Student: The target is a ribosomal protein S18 acetylase RimI-like enzyme from Bacillales.

Target sequence: MIRQAKHEDVEQIVKIAKKAIHVMNAEGSDQWNTDYPTRVHFSNDIDHQSLYVKEESGQLMGFIVVDQDIANTYQYVTWSFPDEEAGTFHRLAVDPYIRNKGVAKELIQFAETKCKEEGLKAMKVDTYELNTKTQRLFERLGYNYVGKSKEGSGKPYPFYFYEKLLNVE

Starting binder: GLSPNELLARREPIAEPLRGMMRGFDAAIEKLEKVRKRPEEYGYTKEQVTRMIRILDAQNFSVLNAEEAVTGLKERH

Predicted starting complex, target first:
Amino acid sequence: MIRQAKHEDVEQIVKIAKKAIHVMNAEGSDQWNTDYPTRVHFSNDIDHQSLYVKEESGQLMGFIVVDQDIANTYQYVTWSFPDEEAGTFHRLAVDPYIRNKGVAKELIQFAETKCKEEGLKAMKVDTYELNTKTQRLFERLGYNYVGKSKEGSGKPYPFYFYEKLLNVE
Amino acid sequence: GLSPNELLARREPIAEPLRGMMRGFDAAIEKLEKVRKRPEEYGYTKEQVTRMIRILDAQNFSVLNAEEAVTGLKERH
């Protein structure tokens, strides 16, 4: 079941995030670290009603933030749709130490459905160059690579940007 | 003029202490989350500990807002 996160979920969300950071850093990616994302980022997402969790039998399996808060870094590549017609998701993670096959896909598809139902034409997303598994996942889910940039990110490697039409028949 | 990444680098010494404060709030809240599981061992009610956590969460939000104002970057990646 995918539902809005509640403040009671924050401790489990932070535990999943710490696990994901550990695995990501062990695989060489520094997209996330001990300073980001943290409890305050998730609590803020909950207050804005943009954080969603996948729960099974009281156990959280992963989370995703879905909104229209397109990062300033998106201005450095060319998009097919204006930001006003697009949704985005970010702060996506699944618990890497439990059975999680298909959980990231379910969360992404939930985000796409939510944005489509709000009348948005496209999904705009990004991932870090060193997050090769996420790049492959986006490609498998029909996302189109539109460019890369490290401008304004504060990171040593570029982010890869992807766009997907939500109203494709 | 300075590039976006050069501006971020110049702002980093201002932002770093704010992230230090956020790490401090996170550490204190983590301890209180453990206390909230057995608050009677500390002479508290669950409601008292919940209020302590909410107070610290509110201060942490203010620090996050300040950090984002300093950098000009809302971290989302």

Tutor: All structures and binding effects here are computed predictions, not laboratory measurements.

Student: The first round is N5A+E75Y. In the binder's first helix, Asn5 hydrogen-bonds to the target's Lys150–Gly154 loop backbone. In its tail, Glu75 bonds through its backbone to target Tyr36 and Arg91. What happens?

Tutor: The pair is predicted to bind worse. Tyr75 still rests against target Tyr36, but both positions lose their hydrogen bonds, which probably explains it.

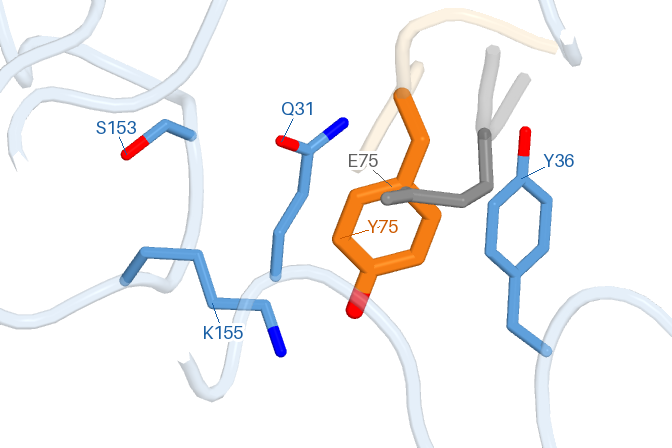
E75Y is shown with the old side chain gray, the new orange, and target Gln31, Tyr36, Ser153 and Lys155 blue. In every panel, a dashed line is a polar contact in that particular model; some don't hold up in repeat predictions, and the text doesn't count them.

Student: And L64Q+L73E? Leu64, in the second helix, sits against target Val40 and His41; the tail's Leu73 grazes target Gly152 and Ser153.

Tutor: This comes out far behind, with no reliable predicted placement. Losing a hydrophobic contact may matter, but there is no dependable interface to inspect.

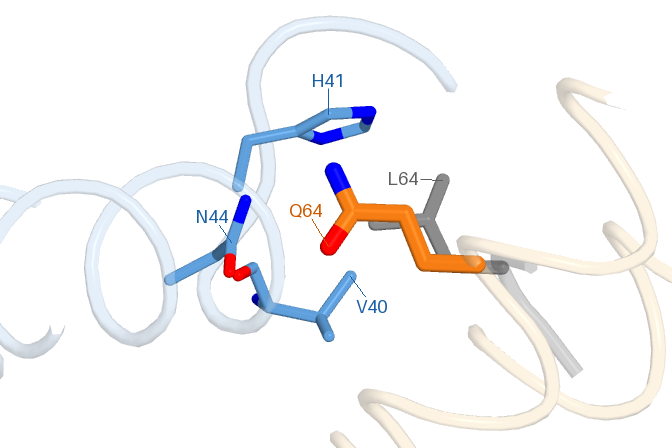
L64Q appears beside target Val40, His41 and Asn44.

Student: What about R76N+H77L, at the tail's tip? Arg76 contacts target Asp69, Ala71 and His90, while His77 hydrogen-bonds to target Trp32, Tyr36, Thr73 and Asp126.

Tutor: Predicted binding is much worse. Asn76 hardly engages, and Leu77 meets target Trp32, Tyr36 and Arg91 without hydrogen bonds. Packing alone seems a poor substitute.

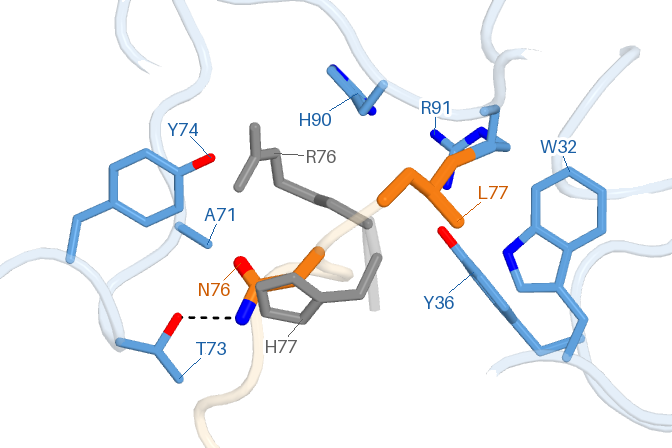
R76N+H77L appears among target Trp32, Tyr36, Ala71 and Arg91.

Student: N5L+E75Y revisits Asn5 on the target loop and Glu75 on target Tyr36. How does it fare?

Tutor: It falls far behind in the prediction. Tyr75 keeps its backbone bonds this time, but Leu5 loses the loop, suggesting that asparagine's hydrogen-bonding amide matters.

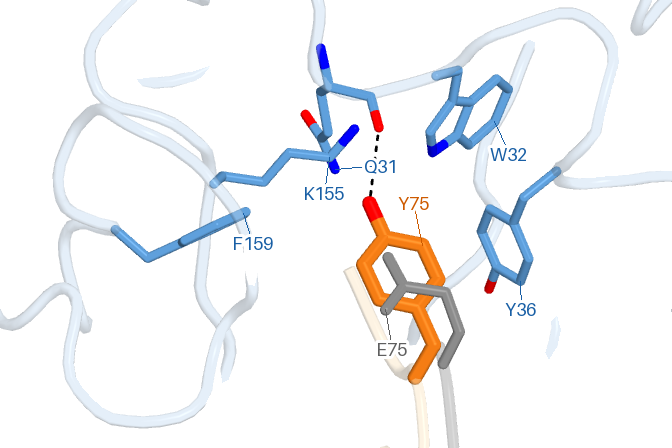
E75Y is drawn with target Trp32, Tyr36 and Phe159.

Student: Next is F61S+E75P. Phe61, in the second helix, lies against target Val40 and Asn44; Glu75 bonds to target Tyr36 and Arg91.

Tutor: This is predicted to improve binding and becomes the baseline. Ser61 hydrogen-bonds to target Asn44, and Pro75 preserves the backbone bonds. Serine may suit its polar neighbor, and proline may stiffen the tail; either could be responsible.

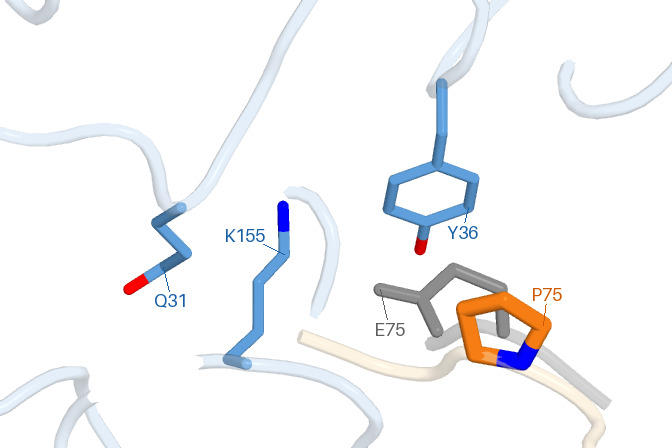
E75P appears with target Gln31, Tyr36 and Lys155.

Student: And E33D+L64F? The first helix's Glu33 forms a salt bridge with target Arg39, near target Glu11; Leu64 covers target Val40 and His41.

Tutor: The prediction puts it far behind. Asp33 keeps the bridge, while Phe64 also reaches target Asn44, whose bond to binder Ser61 disappears. The ring may crowd that spot.

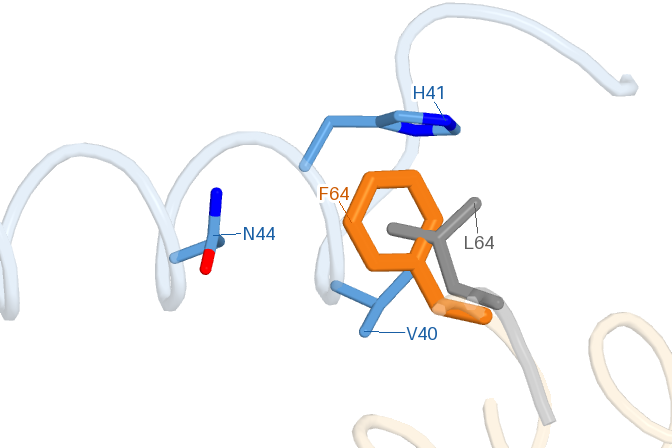
L64F appears beside target Val40, His41 and Asn44.

Student: What of P4Y+E30T, in the first helix? Pro4 rests on target Tyr76, and Glu30 brushes target Lys18.

Tutor: It is predicted to impair binding. Tyr4 adds contact with target Glu151 and Gly152, while Thr30 has no steady partner. The contacts offer no clear explanation.

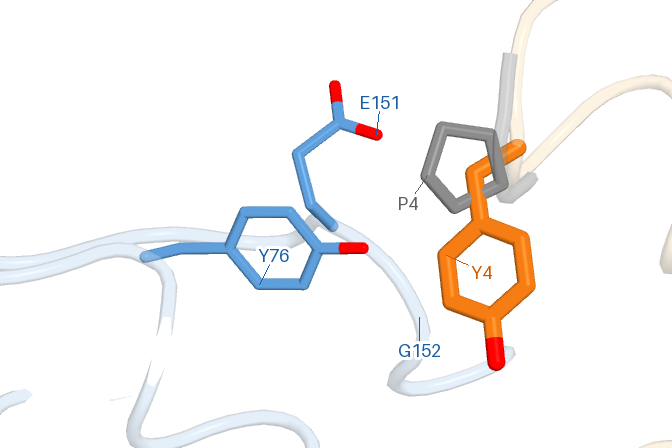
P4Y is drawn with target Tyr76, Glu151 and Gly152.

Student: P4S+S61H changes that same proline on target Tyr76, plus the serine bonded to target Asn44.

Tutor: It is predicted to bind much worse. Yet Ser4 hydrogen-bonds to target Tyr76, and His61 to target Ser43, Asn44 and Asp47. These gains leave the result unexplained: extra bonds guarantee nothing.

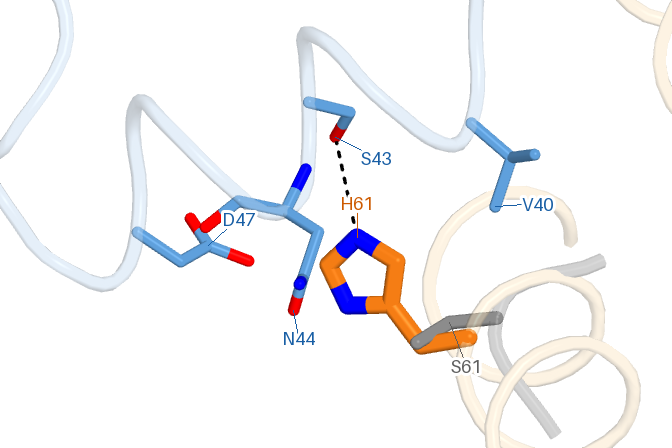
S61H appears among target Val40, Ser43, Asn44 and Asp47.

Student: How about L8F+S61Y? Leu8 skims the target's Gly152–Gly154 stretch, and Ser61 bonds to target Asn44.

Tutor: That comes out behind in the prediction. Phe8 settles against the loop, but Tyr61 touches target Asn44 without the hydrogen bond. Position 61 may prefer something small.

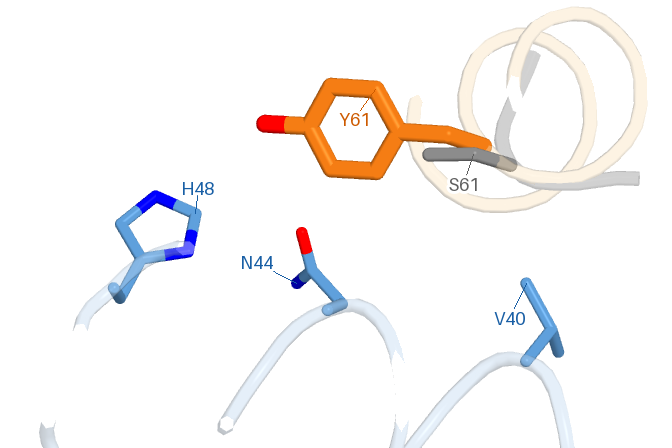
S61Y appears with target Val40, Asn44 and His48.

Student: And R54Y+P75A? The second helix's Arg54 has no steady partner; Pro75 bonds to target Tyr36 and Arg91.

Tutor: Predicted binding worsens. Tyr54 stays unengaged, and Ala75 shifts to target Asp69 and Ala71, as though proline's ring had held the tail in place.

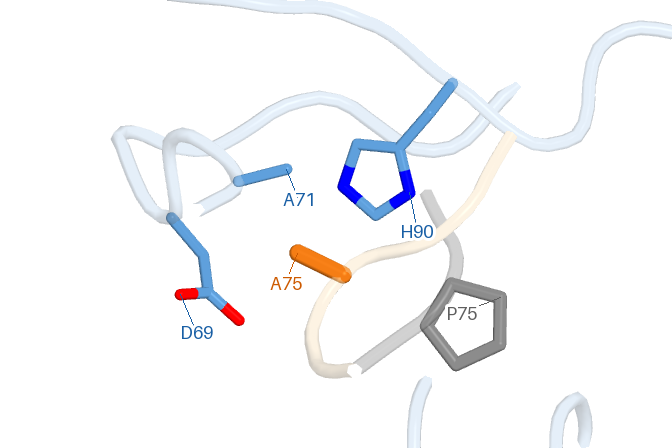
P75A appears near target Asp69, Ala71 and His90, with the old binder overlaid on the new pose.

Student: Then M22R+L73N? The first helix's Met22 grazes target Val40, as Leu73 does target Gly152 and Ser153.

Tutor: It comes out ahead in the prediction and becomes the baseline. Arg22 hydrogen-bonds to target Thr38 and the Asp35 backbone, while Asn73 remains peripheral. Arginine's long polar reach plausibly helps, though the edits are not separated.

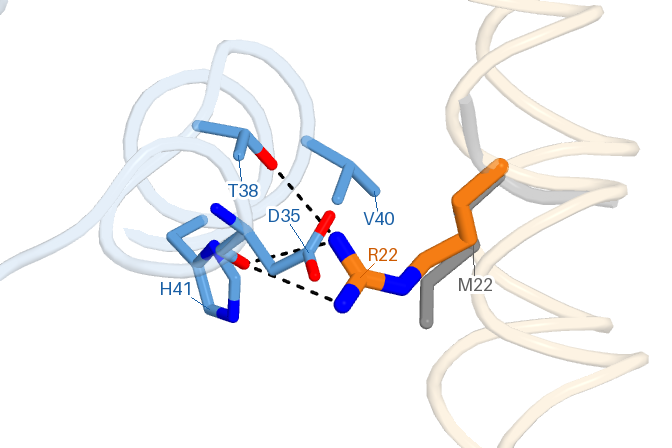
M22R is drawn with target Asp35, Thr38, Val40 and His41.

Student: What about E33D+R76Y? Glu33 pairs with target Arg39, and Arg76 now forms salt bridges with target Asp67 and Asp69.

Tutor: This is predicted to impair binding severely. Asp33 retains its bridge, but the new, neutral tyrosine loses both of arginine's. Charge probably matters there, although E33D has also accompanied another large drop.

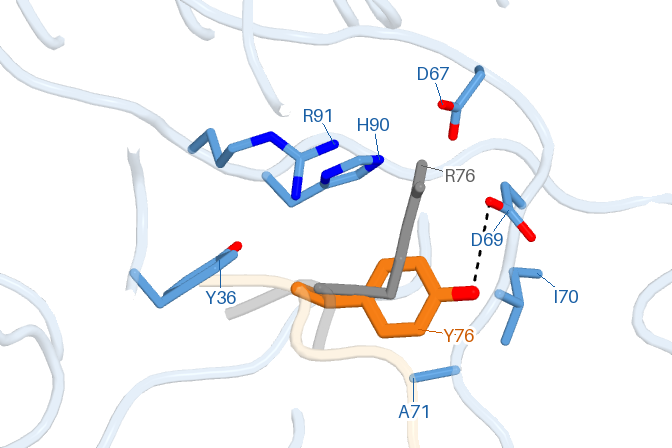
R76Y appears among target Asp67, Asp69, Ala71 and His90.

Student: And R19F+I53R? Arg19 leans on target Asp35, and the second helix's Ile53 just reaches target Arg39.

Tutor: The prediction places it behind. Phe19 disengages. Arg53 pairs with target Glu11 but sits near the positive target Arg39, which loses its bridge to binder Glu33. Repulsion may offset the gain.

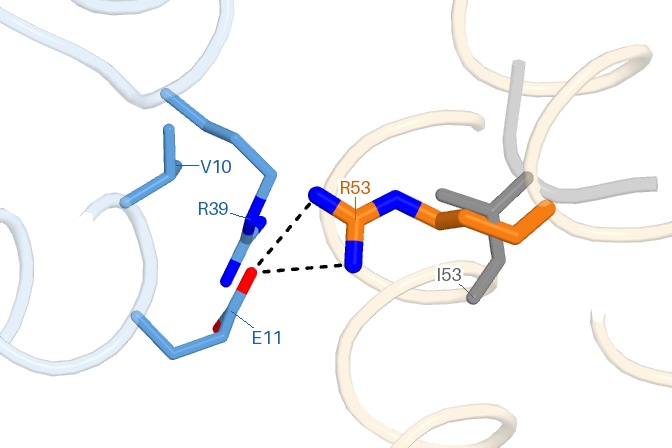
I53R appears beside target Val10, Glu11 and Arg39.

Student: N5R+D57N replaces Asn5, bonded to the target loop, and the second helix's Asp57, paired with target Arg39.

Tutor: It is predicted to bind worse. Arg5 trades the loop bonds for contact with like-charged target Lys150, and neutral Asn57 loses the salt bridge. Either could hurt.

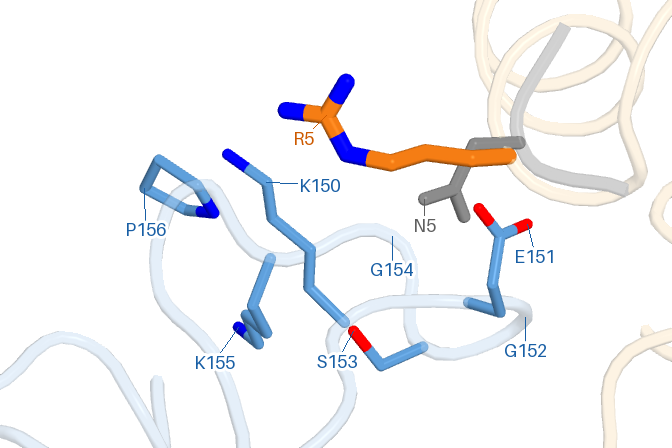
N5R is drawn with target Lys150 through Pro156.

Student: How does L8V+N73G do? Leu8 now rests on target Gly152, and Asn73 brushes target Gly152 and Ser153.

Tutor: It comes out behind in the prediction. Val8 keeps its contact, Gly73 has no steady one, and binder Asn5 loses its bond to target Gly154. Glycine may loosen the tail.

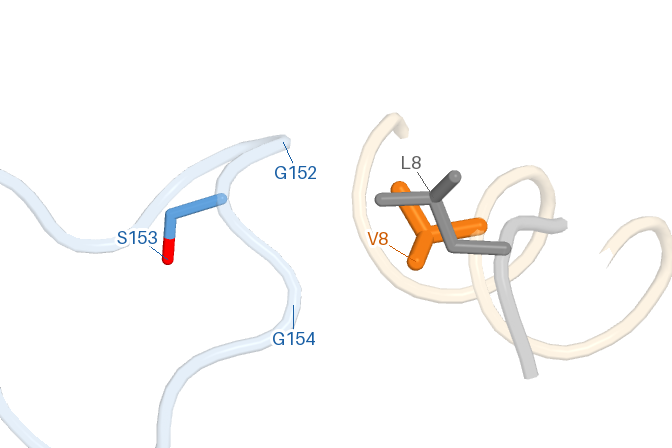
L8V appears beside target Gly152, Ser153 and Gly154.

Student: And R19Q+L64I? Arg19 touches target Asp35; Leu64 touches target Val40 and His41.

Tutor: Predicted binding is far worse. Ile64 keeps both partners, but Gln19 loses target Asp35, and binder Arg22 loses its bond to target Thr38. Lost charge or isoleucine's different branching could be responsible.

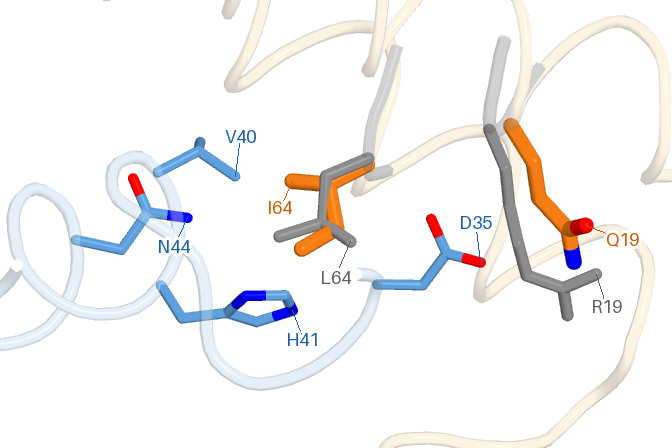
R19Q+L64I appears with target Asp35, Val40, His41 and Asn44.

Student: What of L64F+H77N? Leu64 covers that same patch, and His77 now contacts target Gln31, Trp32, Tyr36 and Phe159.

Tutor: The pair is predicted to impair binding. Phe64 keeps leucine's partners. Asn77 bonds to target Asp126 but stops packing against target Tyr36 and Phe159, so a ring may be valuable there.

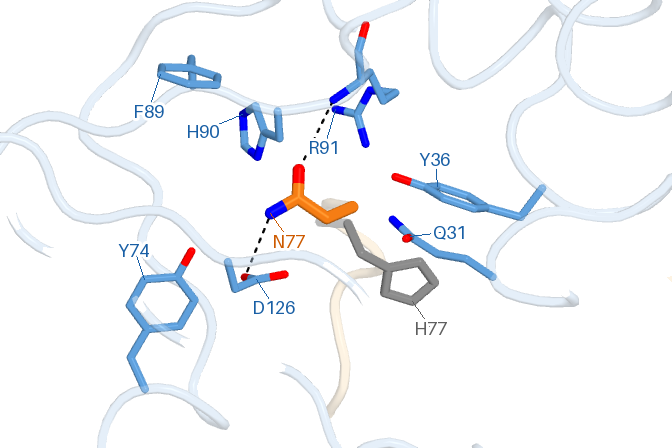
H77N is drawn with target Gln31, Tyr36 and Asp126.

Student: And Q59M+H77Y? The second helix's Gln59 has no steady contact, while His77 nestles against target Gln31, Tyr36 and Phe159.

Tutor: This is predicted to bind better and becomes the baseline. Tyr77 keeps the backbone bonds and extends the packing to target Trp32 and Lys155. Its larger ring probably suits these aromatic surroundings, though Met59, still unengaged, could contribute indirectly.

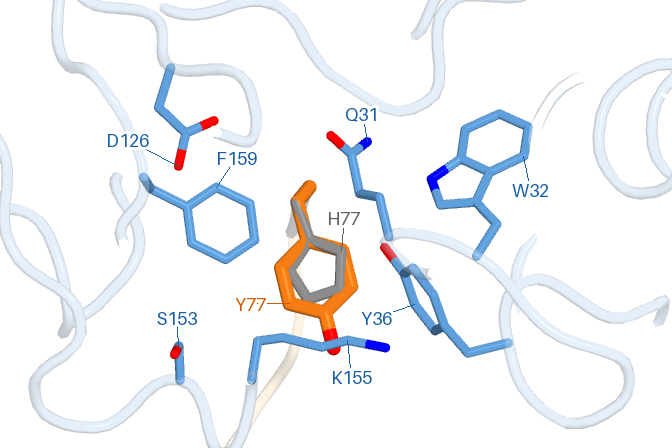
H77Y appears among target Gln31, Trp32, Tyr36, Lys155 and Phe159.

Student: Which design is best overall?

Tutor: This baseline, carrying F61S+E75P, M22R+L73N and Q59M+H77Y. It is predicted to bind far better than the start, with a confidently modelled interface.

Final binder: GLSPNELLARREPIAEPLRGMRRGFDAAIEKLEKVRKRPEEYGYTKEQVTRMIRILDAMNSSVLNAEEAVTGNKPRY

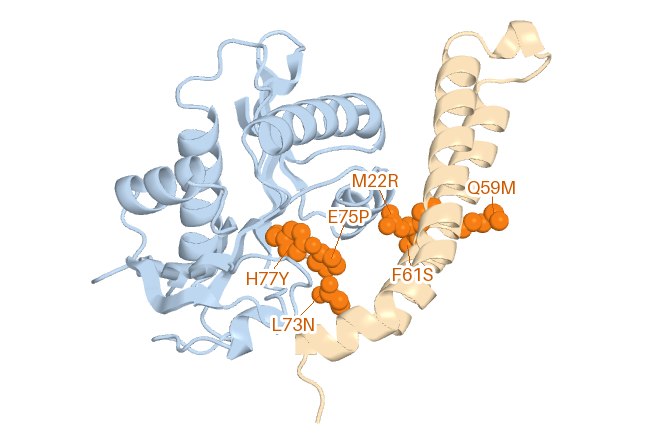
The final complex shows the target pale blue, the binder pale orange, and side chains changed from the start as orange spheres.

Student: So what does this target want from a binder?

Tutor: Edits come in pairs, so individual preferences are inferences. In the tail, the predictions favor rigid Pro75 by target Tyr36, positive Arg76 by target Asp67 and Asp69, and aromatic Tyr77 among target Trp32, Tyr36 and Phe159.

Along the helices, they favor Asn5's amide against the target loop backbone, arginines at 19, 22 and 23 around target Asp35, and acidic Glu33 and Asp57 by target Arg39. Small, polar Ser61 suits target Asn44, and hydrophobic Leu64 suits target Val40 and His41.

They argue against replacing binder Asn5 or Leu64, putting rings at 61, dropping the ring at 77, or removing the charge at 19, 57 or 76.